The binder covered a largely helical surface of a putative group VI salivary lipocalin from Rhipicephalus, where a hydrophobic patch lay alongside several basic side chains. The binder was a 113-residue nanobody, numbered here sequentially rather than by an antibody scheme. All structures and binding effects were computed, not measured.

Target sequence: MHFAIIFFPLFISSQFLQLEGEKSAVAVDSKDTTTADTASETPELPAWANESRLGRYQHAEWVVKDTSTFYLVRATFPARDQLWGNGSTCISRKYSEVNGTYVANFSYLDEGIDKETANLSTSLTSTYNYSIQNAIQYMLPDCALVNDTVIFTSNGTCTLMSVLSEGNTMGCELWISEDRLTNGTVPKCCYFVFDLLCESRVSYEMYNKSQCSETEATVVKSSDISFAAE

Starting nanobody: DVQLVESGGGLVQPGGSLRLSCAASESISSDDFWAWYRQGPGEQRELVAVIFDESFIWYADSVKGRFTISRDNAKNMVYLLMSNLRPEDTAVYYCNRVDDDPWGQGTQVTVSS

Here is the predicted structure of the unmutated complex.
Amino acid sequence: MHFAIIFFPLFISSQFLQLEGEKSAVAVDSKDTTTADTASETPELPAWANESRLGRYQHAEWVVKDTSTFYLVRATFPARDQLWGNGSTCISRKYSEVNGTYVANFSYLDEGIDKETANLSTSLTSTYNYSIQNAIQYMLPDCALVNDTVIFTSNGTCTLMSVLSEGNTMGCELWISEDRLTNGTVPKCCYFVFDLLCESRVSYEMYNKSQCSETEATVVKSSDISFAAE
Amino acid sequence: DVQLVESGGGLVQPGGSLRLSCAASESISSDDFWAWYRQGPGEQRELVAVIFDESFIWYADSVKGRFTISRDNAKNMVYLLMSNLRPEDTAVYYCNRVDDDPWGQGTQVTVSS
Repeated sequence: MHFAIIFFPLFISSQFLQLEGEKSAVAVDSKDTTTADTASETPELPAWANESRLGRYQHAEWVVKDTSTFYLVRATFPARDQLWGNGSTCISRKYSEVNGTYVANFSYLDEGIDKETANLSTSLTSTYNYSIQNAIQYMLPDCALVNDTVIFTSNGTCTLMSVLSEGNTMGCELWISEDRLTNGTVPKCCYFVFDLLCESRVSYEMYNKSQCSETEATVVKSSDISFAAE
Repeated sequence: DVQLVESGGGLVQPGGSLRLSCAASESISSDDFWAWYRQGPGEQRELVAVIFDESFIWYADSVKGRFTISRDNAKNMVYLLMSNLRPEDTAVYYCNRVDDDPWGQGTQVTVSS
């Protein structure tokens, strides 16, 4: 007898919850997630998955050969299965090469406690029918293989990665070198490319200089050997 | 300081064309992303088109297929060719390096019958 009044408020509050950017993004109005409406007649490929246009920025070899520390600065998911959990911060990555094979190590803070992955077997591969090796393949602890595809990398300063989450949903990770983050010269082009090519209304800031560099800032406090004194 | 001078705006009828030019006071590096922005009355400035090189170009959906961005690094110039103009394209148009603060005066584009 009074159906219409009660149901109407419930519909509105459901839409508002969707619009507040709930972390359960599956219901974050998939229309808004796809309202970039850049759907070309080409099949379902991301706009960045175009080797003739962007391949020179997408060599995975350049990423894994950089052995310096990179921090995860921005991501579209708060966690990576078997790597770091929800609520993790100060996520850093290092590559190394042992006997011609690559190894990856991830470190992070979990509620202020230092944690690190085992060394992951790491190799180069191709995704999206690329002729070059545009992706980094990791062997997870359960022996599953995952591919992280390079969207854009710039002179070893930052790297934008495409990653897949549960449900095969594409996400992005922005990695910036420790040197750029500590020197205050964060490259704006990588943030631009993230905003341009990563079609998510939800992103997570994963790096906080005061939290992530307090221990390393003490080491950098030995700035008497200041490299910037060039 | 980089100085930016936008030009080529004006009054045009719907369906018309204009070519906007952007002159930069410094050499345009091949490592820079250049963009055209626009700002309508009472609106925030919005990104319209971006160019890195001939292989890395982006357009907002509202202008895709109608606008063409280009650059001439030797002349320190960035261009926006606008065709099939609509009343909603009425705005002040600005060029800049992506996320750079110093702005030029812009150039007014008005599309009305």

The target's F152, C189, F192, V193 and L196 formed the hydrophobic patch, which the nanobody met with F33 in CDR1, V50, F56 and W58 in CDR2, and V98 in CDR3. CDR2 also reached target R53, L54, R56 and Y57, while CDR3 contacted target K188.

## Round 1: F52W

In the F52W variant, predicted recognition of the target was poorer than in the starting design. Binder F52 had rested against target Y57, but the variant could not be placed with confidence. The larger indole may have been hard to accommodate. The starting design remained the incumbent.

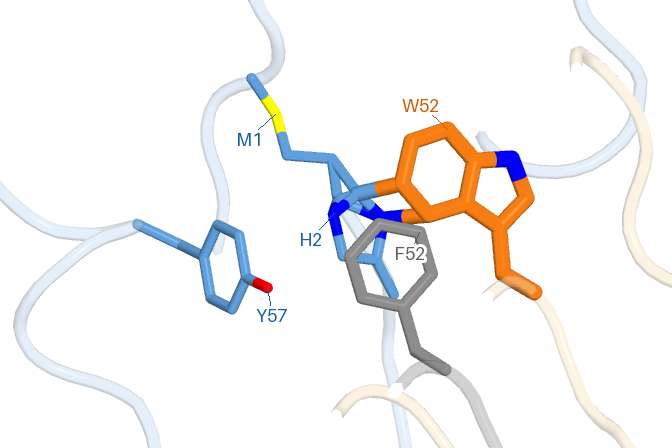
F52W, with the old side chain in gray, the new one in orange, and target M1, H2 and Y57 in blue. Only one of the repeated predictions is pictured each time, with dashes for its possible hydrogen bonds; the text counts only contacts that most of the models share.

## Round 2: F33W, F52L and S55G

With F33W, F52L and S55G together, modelled binding was enhanced. Binder W33 kept the contacts with target F152, F192 and V193 and exchanged C189 for L196. Binder L52 still lay against target Y57, and G55 retained the backbone hydrogen bond to target R53, which needed no side chain. The pose shifted, bringing binder V98 against target C189 and binder D100 against target K188. This round alone could not apportion the credit, and all three mutations passed into the new incumbent.

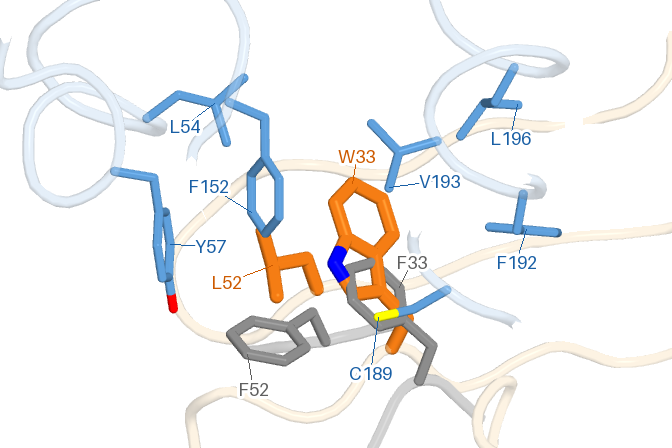
F33W and F52L, with target residues including Y57, F152, F192, V193 and L196.

## Round 3: W58L

W58L sent predicted affinity sharply down. Binder W58 had covered target L196, and the leucine variant gave no reliable pose. Leucine is also hydrophobic, so the size or flat face of the indole probably mattered. The incumbent kept W58.

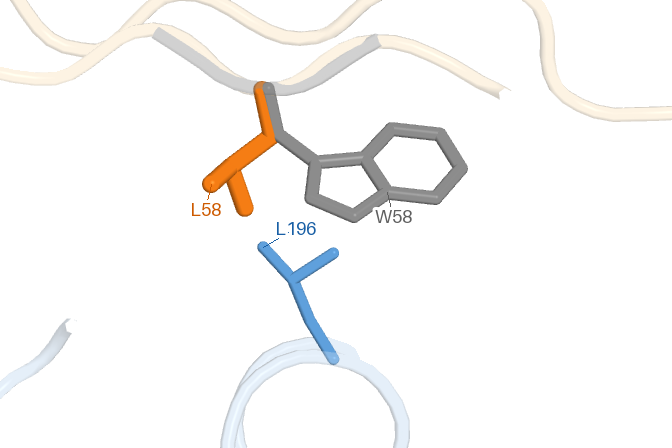
W58L laid onto the earlier design's pose, beside target L196.

## Round 4: D100W

The computed effect of D100W on binding, judged against the incumbent, was a reduction. Binder D100 had leaned on target K188, whereas the tryptophan found no lasting partner. In the shifted pose, binder D101 formed a salt bridge with that lysine, apparently without making up the loss. The mutation was dropped.

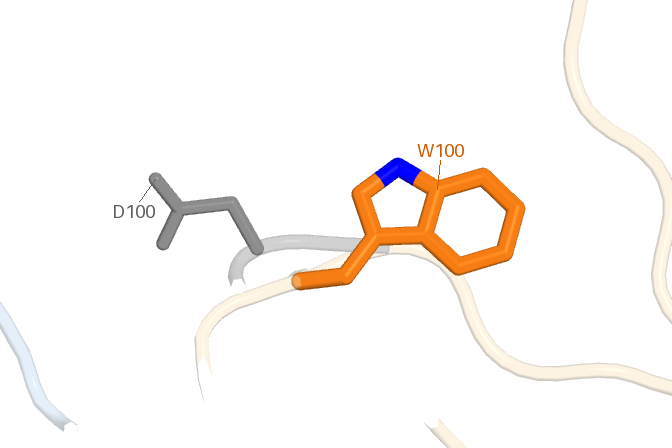
D100W, with the old binder laid onto the new pose and no target residue close enough to draw.

## Round 5: W33F

The W33F variant was predicted to bind far less strongly than the incumbent. Binder W33 had spanned target F152, F192, V193 and L196, and restoring phenylalanine left the nanobody's placement uncertain. This reversion isolated one mutation from round 2 and indicated that tryptophan mattered, at least alongside binder L52 and G55. W33 stayed.

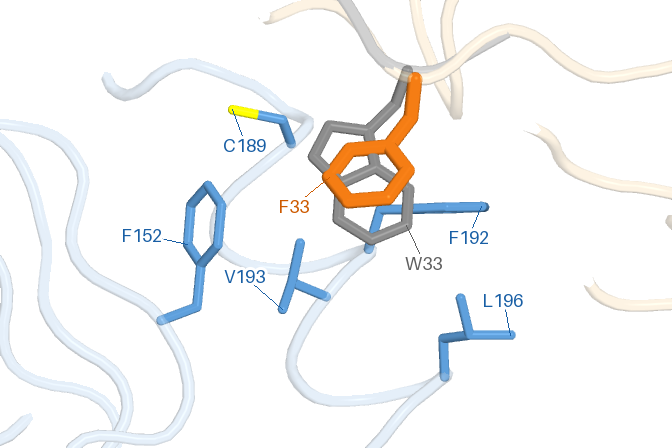
W33F laid onto the earlier design's pose, with target F152, C189, F192, V193 and L196.

## Round 6: I57L

Introduced into the binder, I57L improved the predicted affinity. Both the old and new side chains only grazed target R53, but neighbouring binder F56 now packed against that arginine. Moving the branch point away from the backbone may have let CDR2 settle differently, which would make the benefit indirect. L57 was carried forward.

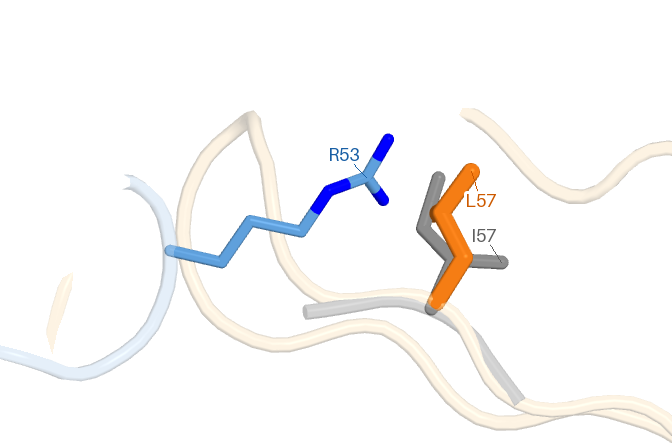
I57L near target R53, with the old binder laid onto the new pose.

## Round 7: D53G

In the D53G variant, modelled recognition improved over the incumbent. Binder D53 had formed a salt bridge with target R56, while the glycine merely brushed target Y57. The pose moved, and binder D99 gained both packing against target C189 and a hydrogen bond to its backbone. Glycine's flexibility may have allowed a fit worth more than the lost ion pair. This variant became the incumbent.

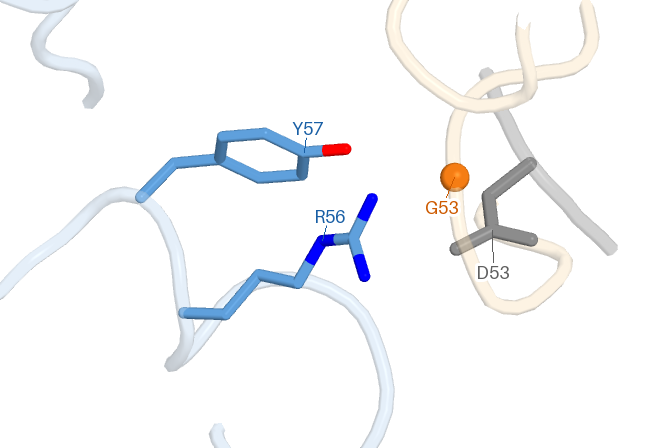
D53G, with target R56 and Y57.

## Round 8: S30D

With S30D, predicted binding was roughly preserved. Binder S30 had hydrogen-bonded to target R56. After a shift in pose, the aspartate made only glancing contact with target R56 and Y57, so adding an acid near the arginine produced no salt bridge from this position. The incumbent kept S30.

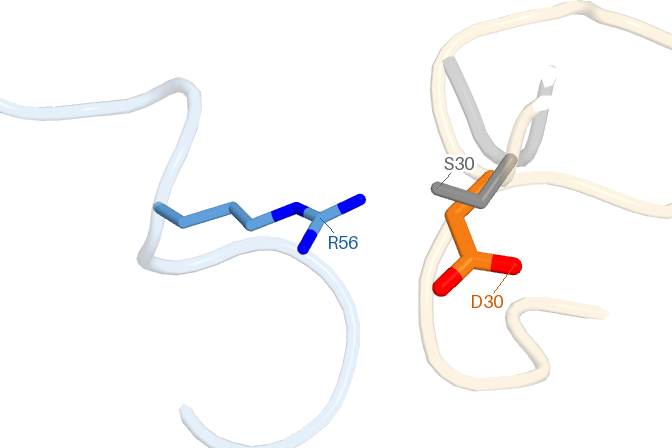
S30D, with target R56.

## Round 9: D100Q

Expected affinity went down with D100Q. Binder D100 was by now only in marginal contact with target K188, and glutamine held no consistent contact. The pose changed, and binder F56 lost its packing against target R53. Since tryptophan had also fared worse here, a negative charge near the lysine may have helped even without a salt bridge. D100 was retained.

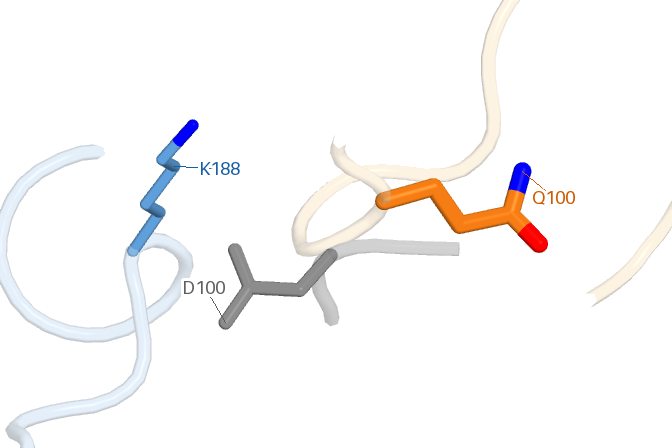
D100Q, with target K188.

## Round 10: D99Y

Judged against the incumbent, the modelled effect of D99Y was a reduction in binding. Binder D99 had hydrogen-bonded to the backbone of target K188 and C189 and packed against C189, whereas tyrosine made no stable contact. A short carboxylate is well suited to exposed backbone amides at the start of a helix, a role the bulky phenol probably could not fill. The incumbent was unchanged.

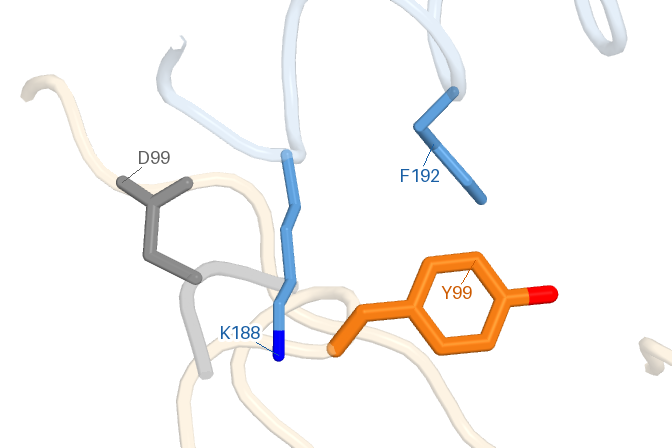
D99Y, with the old binder laid onto the new pose, near target K188 and F192.

## Round 11: F56V

The F56V variant was computed to bind much more weakly than the incumbent. The ring of binder F56 had sat against target R53, L54 and L197, while valine offered only a backbone hydrogen bond to R53. As the pose shifted, binder L57 picked up target L54, but binder W33 lost target L196, and binder G55 and D99 lost their hydrogen bonds to target R53 and C189, respectively. The ring seemed to help seat all three CDRs, and it was kept.

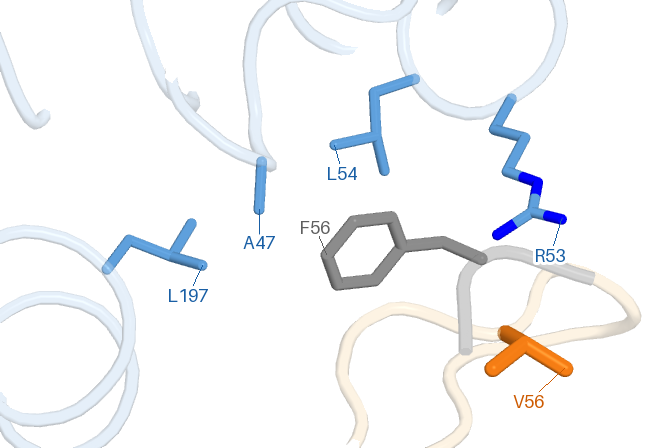
F56V, with target A47, R53, L54 and L197.

## Round 12: G55D, W58M and D100S

Introduced together, G55D, W58M and D100S severely compromised predicted affinity. Binder D55 kept the backbone hydrogen bond to target R53 and added packing there, M58 still met target L196, and S100 had no persistent partner. In the altered pose, binder D99 lost both of its contacts with target C189. Earlier rounds made binder positions 58 and 100 plausible causes, but no single mutation could be blamed. None was adopted.

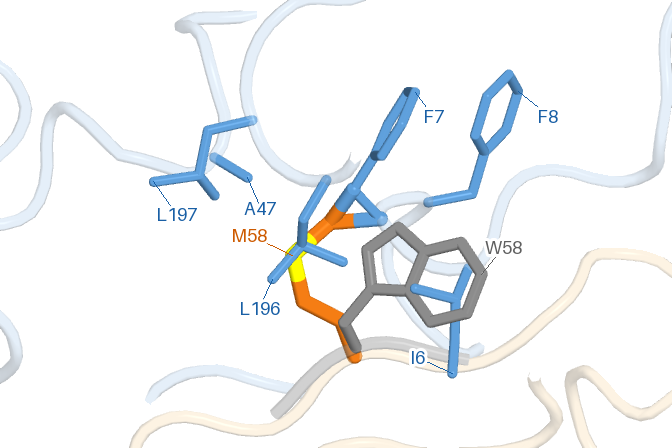
W58M, with the old binder laid onto the new pose and target residues including A47, L196 and L197.

## Round 13: D31M, W33L and F56L

In the variant carrying D31M, W33L and F56L, predicted recognition was far poorer than in the incumbent. Binder D31 had formed a salt bridge with target R56 and had both hydrogen-bonded to and packed against target Y57. Binder W33 and F56 had supplied broad aromatic contact. No dependable pose emerged, and the loss of the charge could not be separated from the loss of the rings. All three mutations were discarded.

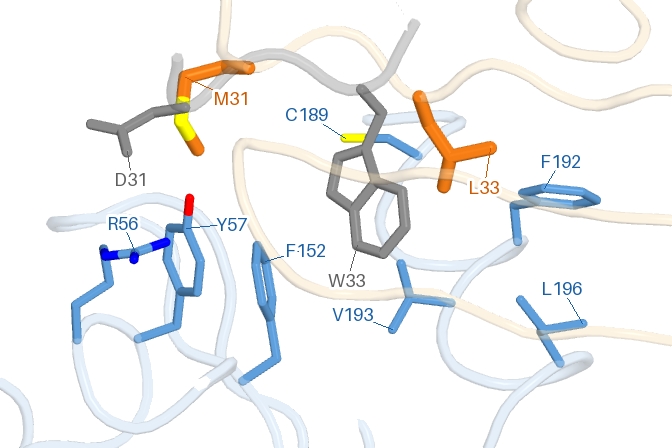
W33L and D31M, with target residues including R56, Y57, F152, F192 and L196.

## Round 14: W33F

With W33F, now in a binder carrying L57 and G53, modelled binding was diminished. Phenylalanine kept tryptophan's contacts with target F152, F192 and V193 but did not reach L196. The penalty was smaller than in round 5, and both results suggested that the indole's extra reach was useful. The incumbent stood.

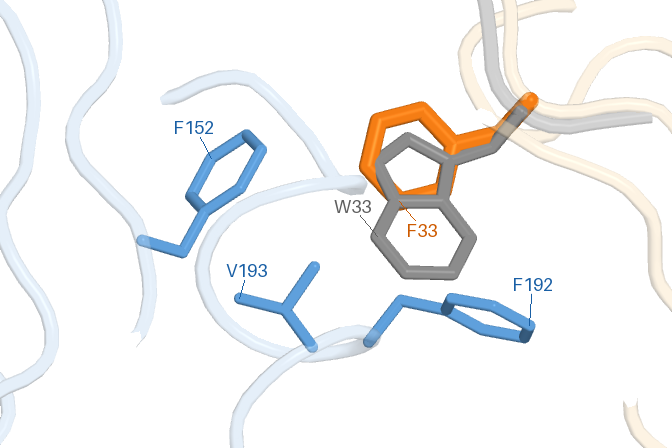
W33F, with the old binder laid onto the new pose, beside target F152, F192 and V193.

## Round 15: F56D

Predicted affinity fell steeply with F56D. The packing against target R53, L54 and L197 gave way to a backbone hydrogen bond to R53, and the pose moved, again bringing binder L57 onto target L54. Binder W33 lost target L196, and binder D31 and G55 lost their hydrogen bonds to target Y57 and R53, respectively. Because nonpolar valine had behaved similarly, the missing ring was a likelier cause than the added charge. F56 stayed.

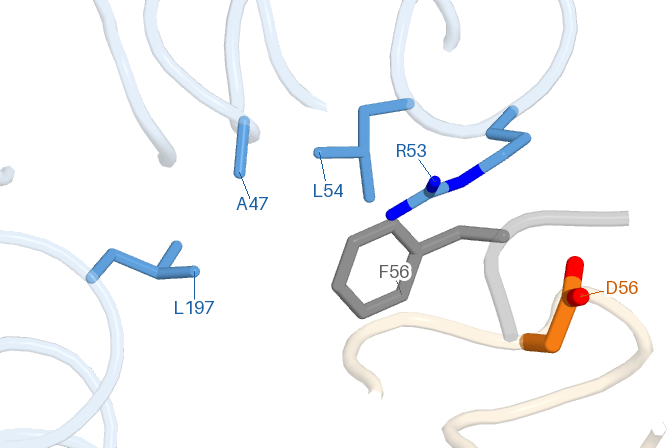
F56D, with target A47, R53, L54 and L197.

## The resulting design

The best design was the incumbent from round 7, carrying F33W, F52L, D53G, S55G and I57L. It was predicted to bind far better than the starting nanobody, although its modelled interface was only moderately confident.

Final sequence: DVQLVESGGGLVQPGGSLRLSCAASESISSDDWWAWYRQGPGEQRELVAVILGEGFLWYADSVKGRFTISRDNAKNMVYLLMSNLRPEDTAVYYCNRVDDDPWGQGTQVTVSS

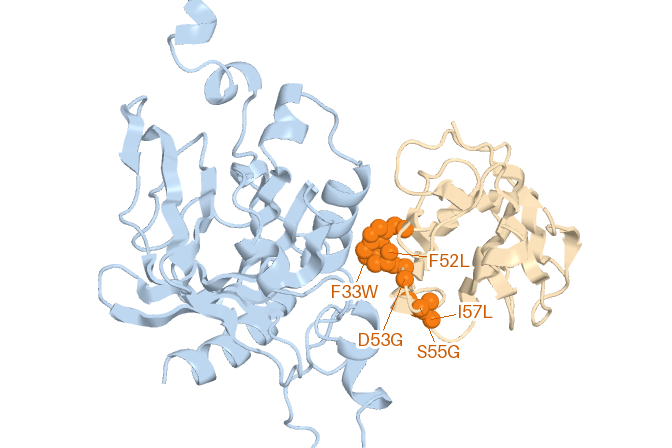
The whole final complex, with the target in pale blue, the binder in pale orange, and side chains that differ from the start as orange spheres.

Above all, the predictions favored large aromatic side chains at three binder positions: tryptophan at 33 across target F152, F192, V193 and L196, phenylalanine at 56 against target R53, L54 and L197, and tryptophan at 58 over target L196. Binder L47, V50, L52 and V98 added aliphatic packing, though none was tested alone.

Around that core, the predictions favored short acidic residues: binder D99 against the backbone of target K188 and C189, and binder D100 near the lysine. Binder D31 and E54 formed salt bridges with target R56, but their individual worth was not established. In CDR2, leucine was preferred to isoleucine at 57 and glycine to aspartate at 53.

The changes to avoid, as modelled, were shrinking any of the three aromatics and replacing binder D99 or D100 with neutral side chains. More negative charge near target R56 brought no predicted gain, since an acid at binder position 30 made little difference and the design improved without the one at 53.